# Fitting a nanobody to an actinomycete carrier domain

The target, a carrier domain-containing protein from Actinomycetes, poses a problem of mixed chemistry. Its helices and loops place hydrophobic side chains right beside acidic ones. A binder has to cover the oily surface while leaving the neighbouring charges either in water or paired with a polar partner.

Target sequence, possibly one domain of the protein: MSTRTPEEIRESLLTLLGGIKRRDVRAALDDDDNFMRALHLDSLDAVELTVQLGAEFGFEFGTEDEDLDALQSLSALTALVAKRAAA

Starting nanobody: QVQLVESGGGPVEAGGSLRLSCAASGRLDAADALAWFRQAPGKEREFLSVLIGFGIVTSIADSVKGRFTMSRDPAKITVYLQMNGLKPEDTAVYYCAASPEYSRRLLKNPDFYSDWGQGTQVTVSS

Folding the sequences together gives this model.
């Protein structure tokens, strides 16, 4: 399918996180923040995030060592998604 | 500060299976790392697995991949280490550990973890 730009991916991630938290998350989150901590994700949010990443971007998330780095920030997650979406 | 208590160790025959539990109490954050290590007699602590984001990401050491699986109960702050195909060289004290932050390079280093359980002994007989 069409390749999304990093900016488009970032916007999709913000929308996805907003859906999980049921609010606009932009006021609570900078690109370099640990979004899990900033948004106070709980265990149900975590399950939903995993499901939504697969549904939105079509790849399995959470099983590779590099996925550990992606959870450190929105910018890191955006970069990982961009990398995997091209596969 | 997190209190960790391991359980589920004991004697087991080679080829057998055990499931270890780590009960965590105190405050956990989605950004906290929870890990399993083991220490065989006369050896350094060896990284086995880590879980972040309440399970959004898990990683398993190559030496035990395919035999060991880390998981958690979504309703609890309990993590598990499922160990299959056990060998005598798996004999060790198994430790659960927690850190309030993580880095891929540092997560395998026991000095990175600030909270540790007392350990549970696993003994695999041939």
């Amino acid at each position: 399918m069409s390749t999304r730009t990093p900016e488009e991916i970032r916007e999709s991630l913000l929308t996805l996180l907003g859906g999980i938290k049921r609010r606009d998350v932009r006021a609570a989150l900078d690109d370099d923040d640990n979004f899990m901590r900033a948004l106070h994700l709980d265990s149900l949010d975590a399950v939903e995030l995993t499901v939504q990443l697969g549904a939105e971007f079509g790849f399995e998330f959470g099983t590779e060592d590099e996925d550990l780095d992606a959870l450190q920030s929105l910018s890191a997650l955006t970069a990982l998604v961009a990398k995997r979406a091209a596969a | 500060q997190v209190q960790l208590v391991e359980s589920g160790g004991g004697p087991v025959e080679a080829g057998g299976s055990l499931r270890l539990s780590c009960a965590a109490s105190g405050r956990l954050d989605a950004a906290d790392a929870l890990a399993w290590f083991r220490q065989a007699p006369g050896k350094e602590r060896e990284f086995l697995s880590v879980l972040i984001g309440f399970g959004i990401v898990t990683s398993i050491a190559d030496s035990v991949k395919g035999r060991f699986t880390m998981s958690r109960d979504p309703a609890k702050i309990t993590v598990y280490l499922q160990m299959n195909g056990l060998k005598p060289e798996d004999t060790a004290v198994y430790y659960c550990a927690a850190s309030p932050e993580y880095s891929r390079r540092l997560l395998k280093n026991p000095d990175f973890y600030s909270d540790w359980g007392q350990g549970t002994q696993v003994t695999v007989s041939s």

Every structure and binding effect here is a computational prediction, with no experimental measurement behind it. Residues are numbered sequentially along each chain, not by an antibody scheme. Each design is made from the best one so far, called the reference, and compared with it. Edited residues always belong to the nanobody, whose binding loops are CDR1, CDR2 and CDR3.

## CDR2 and the loops around it

The first design changes Ile52 to Glu in CDR2, and predicted binding is weaker. Isoleucine rests against the target's Leu68 and Leu71, whereas the glutamate variant cannot be placed reliably on the target. A likely reason is the cost of taking a charge out of water and setting it against leucines. The starting nanobody remains the reference.

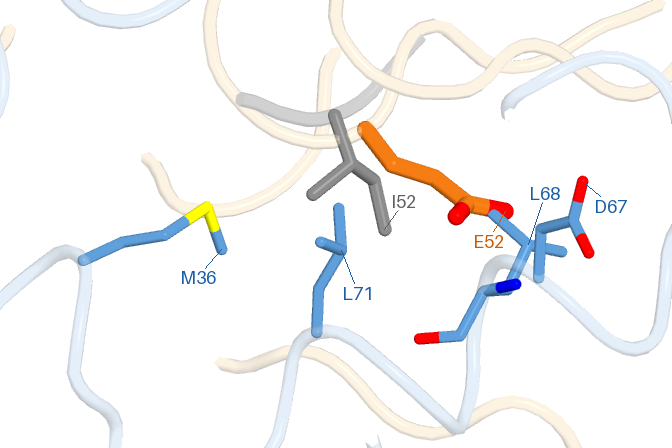
Ile52 to Glu, laid onto the earlier design's pose, with the old side chain gray, the new one orange, and target Met36, Asp67, Leu68 and Leu71 blue. The close-ups each come from a single predicted structure, whose polar contacts are dashed; a bond that most other predictions lack is treated as absent in the text.

Combining Ile52 to Leu and Gly53 to Arg with Ser103 to Lys in CDR3 weakens predicted binding. In the reference, Ile52 meets the target's leucines, Gly53 grazes target Met36 and Ala46, and Ser103 brushes target Gln72. No dependable pose emerges for the variant. Arginine may need room that glycine does not, but the edits cannot be judged separately, and none is kept.

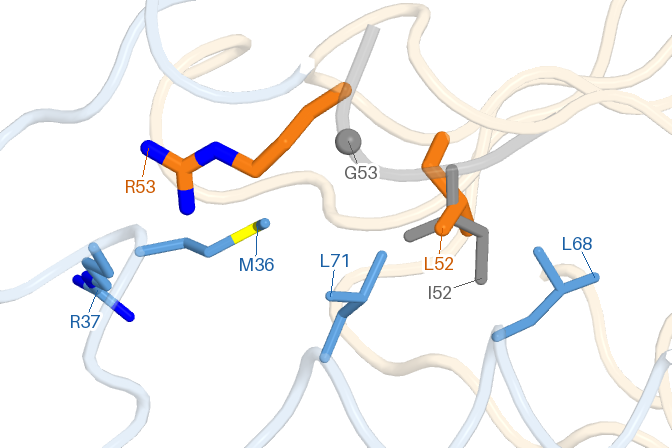
Ile52 to Leu and Gly53 to Arg, with target Met36, Arg37, Leu68 and Leu71.

With Asp32 to Tyr in CDR1, plus Phe54 to Trp and Ile56 to Ser in CDR2, predicted binding is weaker. Originally, Asp32 only skims target Arg37, Phe54 lies against target Asp42 and Ser43, and Ile56 fits against target Ala46, Phe61 and Leu71. The variant's placement is uncertain. Serine would plausibly cover that hydrophobic patch poorly, though either larger aromatic could also contribute. The reference stands.

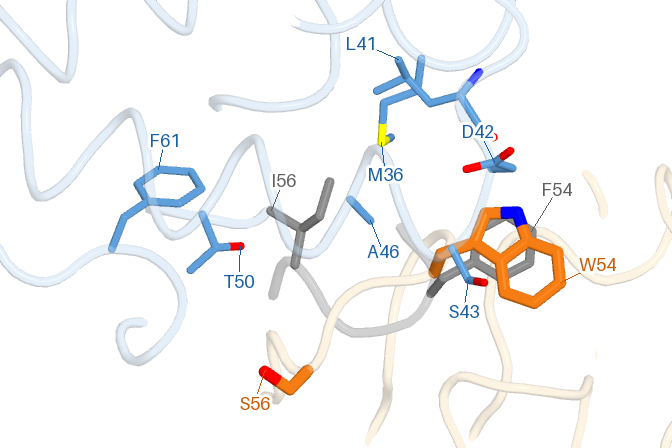
Phe54 to Trp and Ile56 to Ser, laid onto the earlier design's pose, near target Asp42, Ser43, Ala46 and Phe61.

Changing Tyr102 to Ser in CDR3 leaves predicted binding about the same. Tyrosine packs against target Leu71 and Gln72 and hydrogen-bonds with both, while serine makes only glancing contacts. Elsewhere, target Leu68 gains contact with the binder's Arg104 and loses it with Leu107. The contacts do not explain why so much can be removed at so little cost, a reminder that a well-connected residue need not be essential. Tyrosine stays.

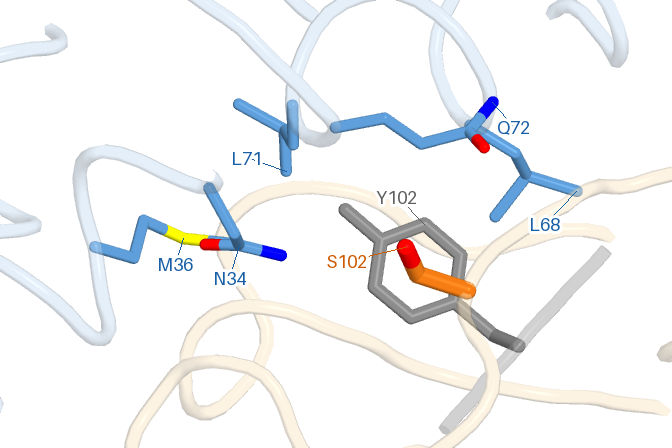
Tyr102 to Ser, with target Asn34, Met36, Leu68, Leu71 and Gln72.

The next design joins Phe54 to Leu and Ser59 to Gly in CDR2 with Pro100 to Leu in CDR3, and its predicted binding is weaker. The edits remove the ring beside target Asp42 and Ser43, a hydroxyl bonded to target Asp65, and a proline lightly touching target Arg37. No trustworthy pose shows what replaces them. Adding glycine and removing proline may loosen the loops, and the set is dropped.

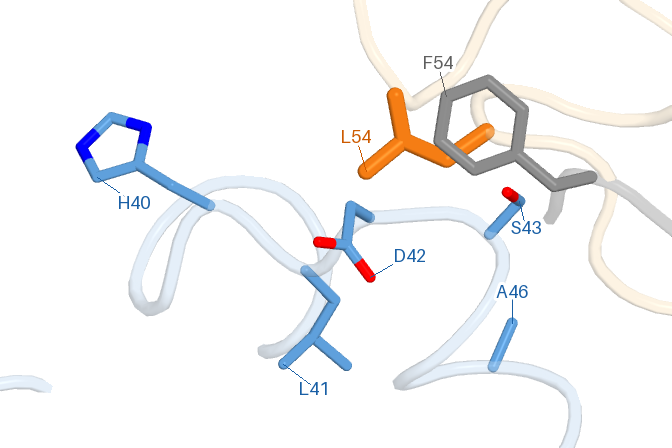
Phe54 to Leu, with target His40, Leu41, Asp42, Ser43 and Ala46.

Ala31 to Trp, alone in CDR1, gives weaker predicted binding. Alanine's methyl group sits against target Arg37, and with tryptophan the complex has no convincing arrangement. The space is probably too tight for so large a ring, and alanine is retained.

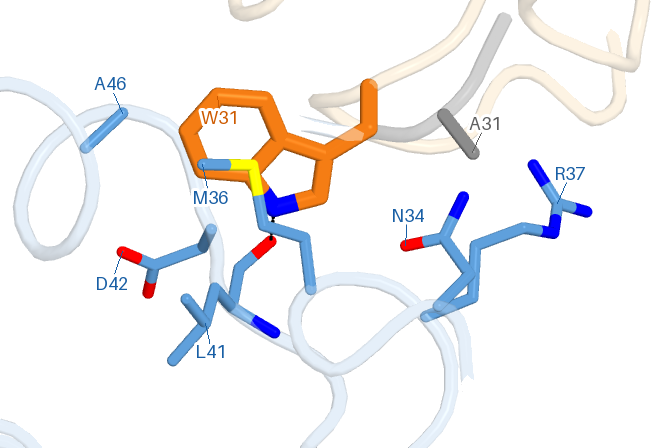
Ala31 to Trp, with target Asn34, Met36, Arg37 and Leu41.

When Ala31 to Met accompanies Ile56 to Leu and Val57 to Ile, predicted binding is weaker. Ala31 and Ile56 have the contacts already described, while Val57 in CDR2 nestles among target Phe61, Gly62, Asp67, Leu68 and Leu71. The variant cannot be positioned with confidence and is set aside. All the replacements are hydrophobic, which suggests that size and shape matter as well as oiliness.

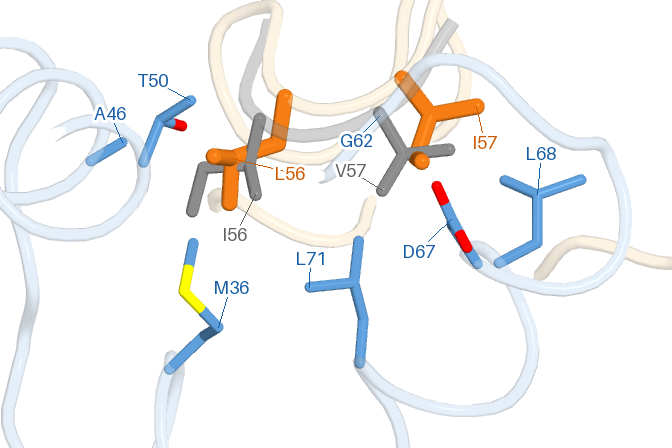
Ile56 to Leu and Val57 to Ile, with target Ala46, Gly62, Asp67, Leu68 and Leu71.

## The target's acidic stretch

Arg104 to Ser in CDR3 makes predicted binding stronger. Arginine lies against target Asp65 and Asp69 and forms a salt bridge with the latter; serine instead hydrogen-bonds to that Asp69. An exposed salt bridge can repay little of the cost of immobilizing and partly dehydrating a long side chain, so a short hydroxyl may be the cheaper partner. This design becomes the reference.

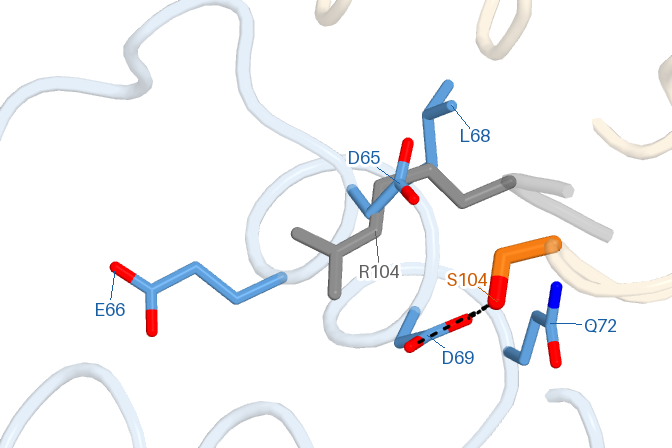
Arg104 to Ser, with target Asp65, Glu66, Leu68, Asp69 and Gln72.

After Ser59 to Leu in CDR2, predicted binding is much stronger. In the current reference, serine hydrogen-bonds to the backbone of target Thr63 and touches Leu68. Leucine spreads across target Thr63, Glu64, Asp65 and Leu68. The binder also regains Val57 packing and a Thr58 backbone hydrogen bond with target Gly62, and its Tyr102 bonds to target Asn34. Even acidic residues offer carbon surface, and covering it may help seat the neighbouring CDR2 backbone. Leu59 is carried forward with Ser104.

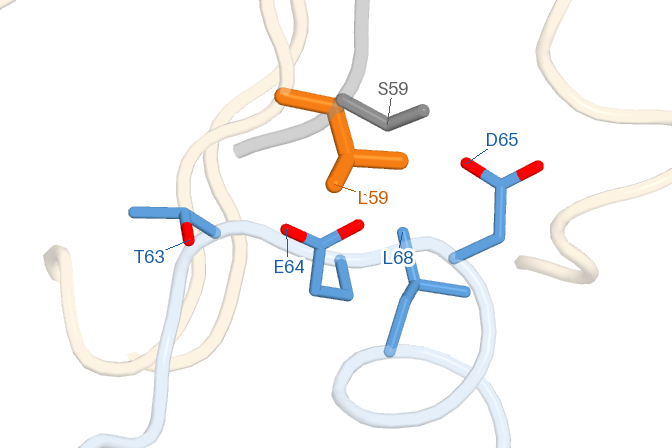
Ser59 to Leu, with target Thr63, Glu64, Asp65 and Leu68.

## Along the CDR2 contact surface

Ile56 to Phe makes predicted binding much weaker. Isoleucine now contacts target Ala46, Leu49, Phe61 and Leu71. The ring loses Ala46 from that group and reaches target Thr50 and Leu53. Wider reach does not guarantee a better fit, and the patch seems to prefer isoleucine's compact shape. The edit is discarded.

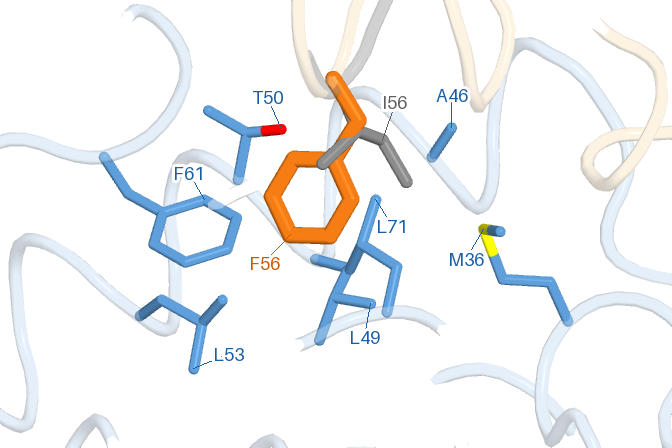
Ile56 to Phe, with target Ala46, Leu49, Thr50, Leu53, Phe61 and Leu71.

For Leu59 to Met, predicted binding is far weaker. Methionine keeps target Asp65 and Leu68 but lets go of Thr63 and Glu64. The binder's Val57 and Thr58 lose their hold on target Gly62, and its Tyr102 leaves target Leu68, although its Ile56 gains target Thr50. Leucine's branched end apparently supports this region better than a flexible, unbranched chain, so leucine stays.

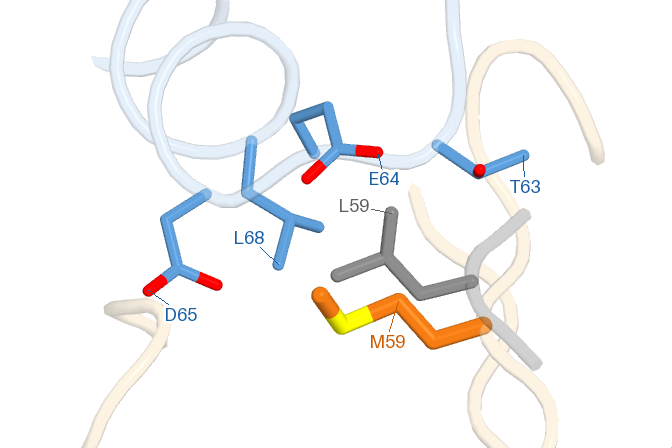
Leu59 to Met, with target Thr63, Glu64, Asp65 and Leu68.

Changing Phe54 to Lys sharply weakens predicted binding. Phenylalanine packs against target Asp42 and Ser43, while the lysine variant finds no reliable pose and is dropped. Despite the nearby aspartate, a positive charge appears to be a poor substitute for a broad, rigid packing surface.

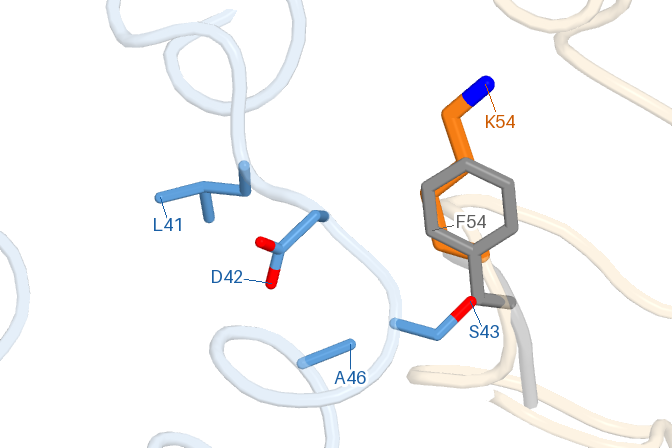
Phe54 to Lys, with target Leu41, Asp42, Ser43 and Ala46.

Ile56 to Met yields weaker predicted binding. Both side chains touch target Ala46, Leu49, Phe61 and Leu71, so the contacts do not account for the difference. Methionine may pay more to hold still than isoleucine, which branches close to the backbone. The reference keeps Ile56.

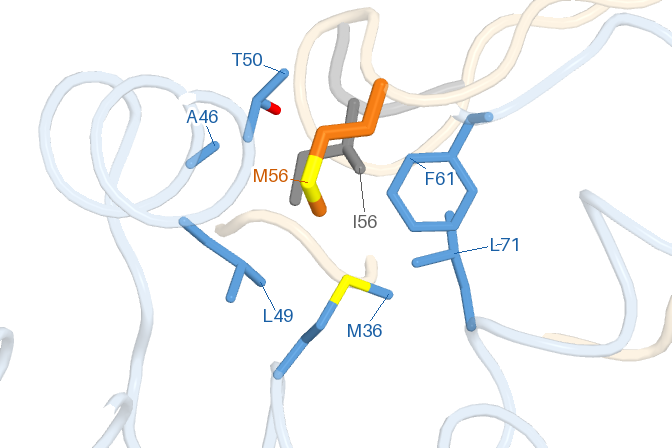
Ile56 to Met, with target Ala46, Leu49, Phe61 and Leu71.

## Around target Leu68 and the CDR1 edge

Together, Asp29 to Tyr in CDR1, Ile52 to Val in CDR2 and Leu107 to Ile in CDR3 strengthen predicted binding. Tyr29 has no steady target contact, and the salt bridges from the binder's Asp29 and Asp32 to target Arg37 disappear. Val52 keeps target Leu68 but gives up Leu71, and Ile107 touches target Leu68 as leucine does. The binder's framework Arg72 gains a hydrogen bond to target Ser43. A small reseating could explain the gain, but no single edit can be credited. All three enter the reference.

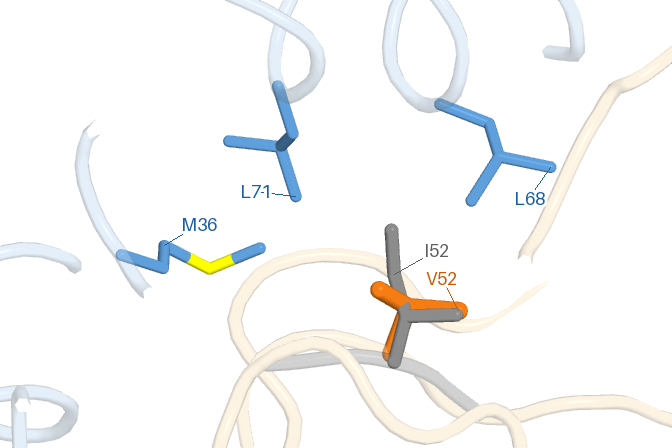
Ile52 to Val, with target Met36, Leu68 and Leu71.

A design with Leu59 to Ser, Ser103 to Leu and Ile107 to Gly has much weaker predicted binding. Ser59 retains only target Leu68, Gly107 loses steady contact with the target, and position 103 remains peripheral. New contacts form elsewhere, including a backbone bond from the binder's Ala30 to target Leu41, but CDR2 loses packing against target Ala46, Leu49 and Gly62. The earlier single edits make the loss of Leu59 a likely contributor. The reference is unchanged.

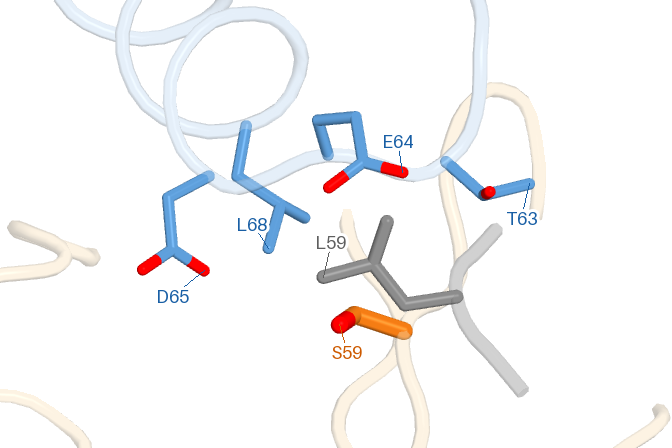
Leu59 to Ser, with target Thr63, Glu64, Asp65 and Leu68.

With Ala30 to Met in CDR1, predicted binding is much weaker. Alanine tucks against target Met36 and Leu41, whereas methionine meets target Asp42 instead. The binder's Phe54, Ile56 and Arg72 lose their respective contacts with target Ala46, Leu49 and Ser43. The longer chain probably cannot fit alanine's niche and shifts its neighbours. Ala30 stays.

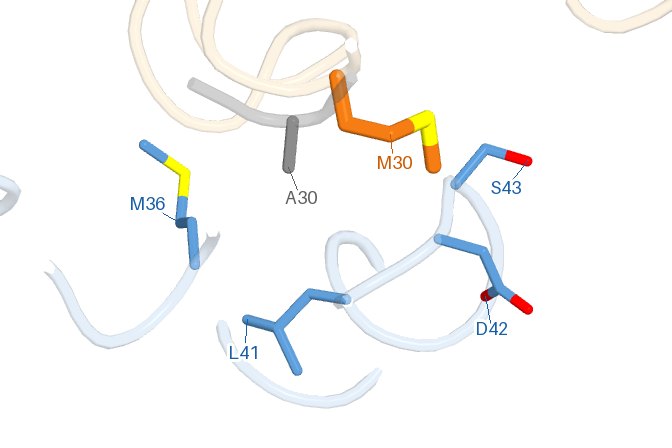
Ala30 to Met, with target Met36, Leu41, Asp42 and Ser43.

Val52 to Phe leaves predicted binding far weaker. The ring extends beyond target Leu68 to Leu71 and Gln72. Meanwhile the binder's Ile56 trades target Leu49 for Thr50, and its Val57 packing and Thr58 backbone bond to target Gly62 vanish. Bulk here may wedge CDR2 away from the target's loop, so valine is retained.

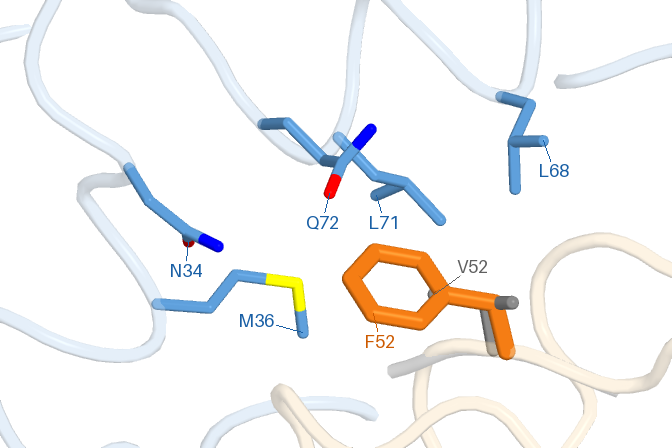
Val52 to Phe, with target Asn34, Met36, Leu68, Leu71 and Gln72.

Combining Ala31 to Val, Phe54 to Leu and Val57 to Ile gives much weaker predicted binding. Val31 loses alanine's contact with target Arg37, Leu54 exchanges target Ala46 for Met36, and Ile57 keeps valine's partners. The binder's Ala30 also leaves target Met36 and Leu41, and its Ile56 leaves target Leu49. Gains such as a restored salt bridge from the binder's Asp32 to target Arg37 evidently do not compensate. CDR1 may be displaced, though no one edit can be blamed, and none is kept.

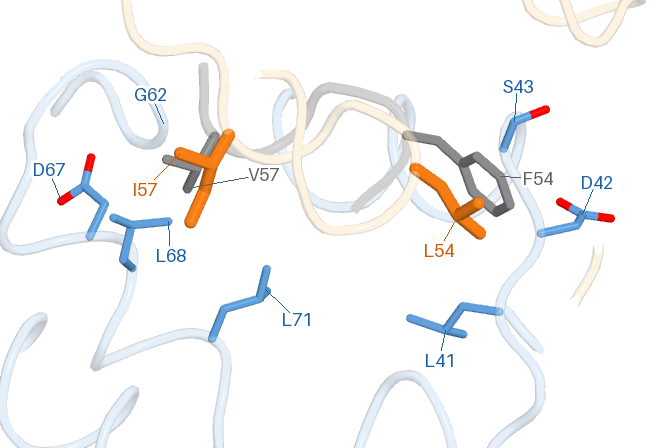
Val57 to Ile and Phe54 to Leu, with target Asp42, Ser43, Gly62, Asp67, Leu68 and Leu71.

## The whole interface

The best design carries Asp29 to Tyr, Ile52 to Val, Ser59 to Leu, Arg104 to Ser and Leu107 to Ile. Its predicted binding is much stronger than the starting nanobody's, and its interface is modelled with confidence.

Final nanobody: QVQLVESGGGPVEAGGSLRLSCAASGRLYAADALAWFRQAPGKEREFLSVLVGFGIVTLIADSVKGRFTMSRDPAKITVYLQMNGLKPEDTAVYYCAASPEYSSRLIKNPDFYSDWGQGTQVTVSS

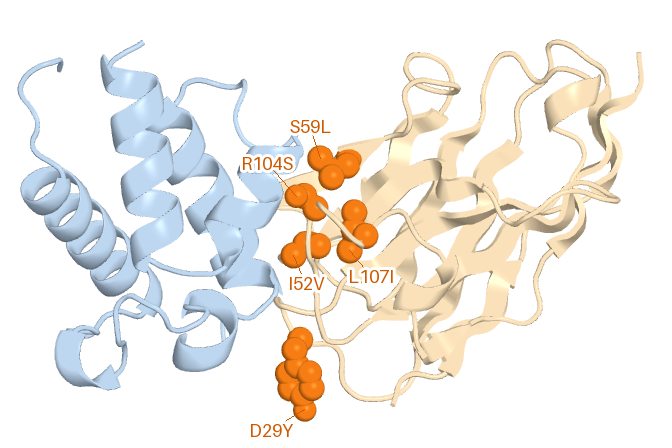
The final complex, with the target pale blue, the binder pale orange, and side chains that differ from the start as orange spheres.

The predictions favor a binder whose CDR2 carries the interface with closely fitted hydrophobic side chains. That means a compact aliphatic residue at 52, phenylalanine at 54, isoleucine at 56 and leucine at 59, with Val57 and the Thr58 backbone held against target Gly62. In CDR1, they favor small residues at 30 and 31. In CDR3, they favor serine over arginine at 104, facing target Asp69. The best design also keeps an aliphatic residue at 107 against target Leu68 and a salt bridge from Lys108 to target Asp65, while its Tyr102 ring may be dispensable.

The predictions disfavor glutamate at binder position 52, lysine at 54, extra bulk at 30, 31, 52 or 56, and methionine in place of the branched residues at 56 and 59. On this target, they reward a side chain that fits and preserves its neighbours' contacts more than one that reaches farther or offers an opposite charge.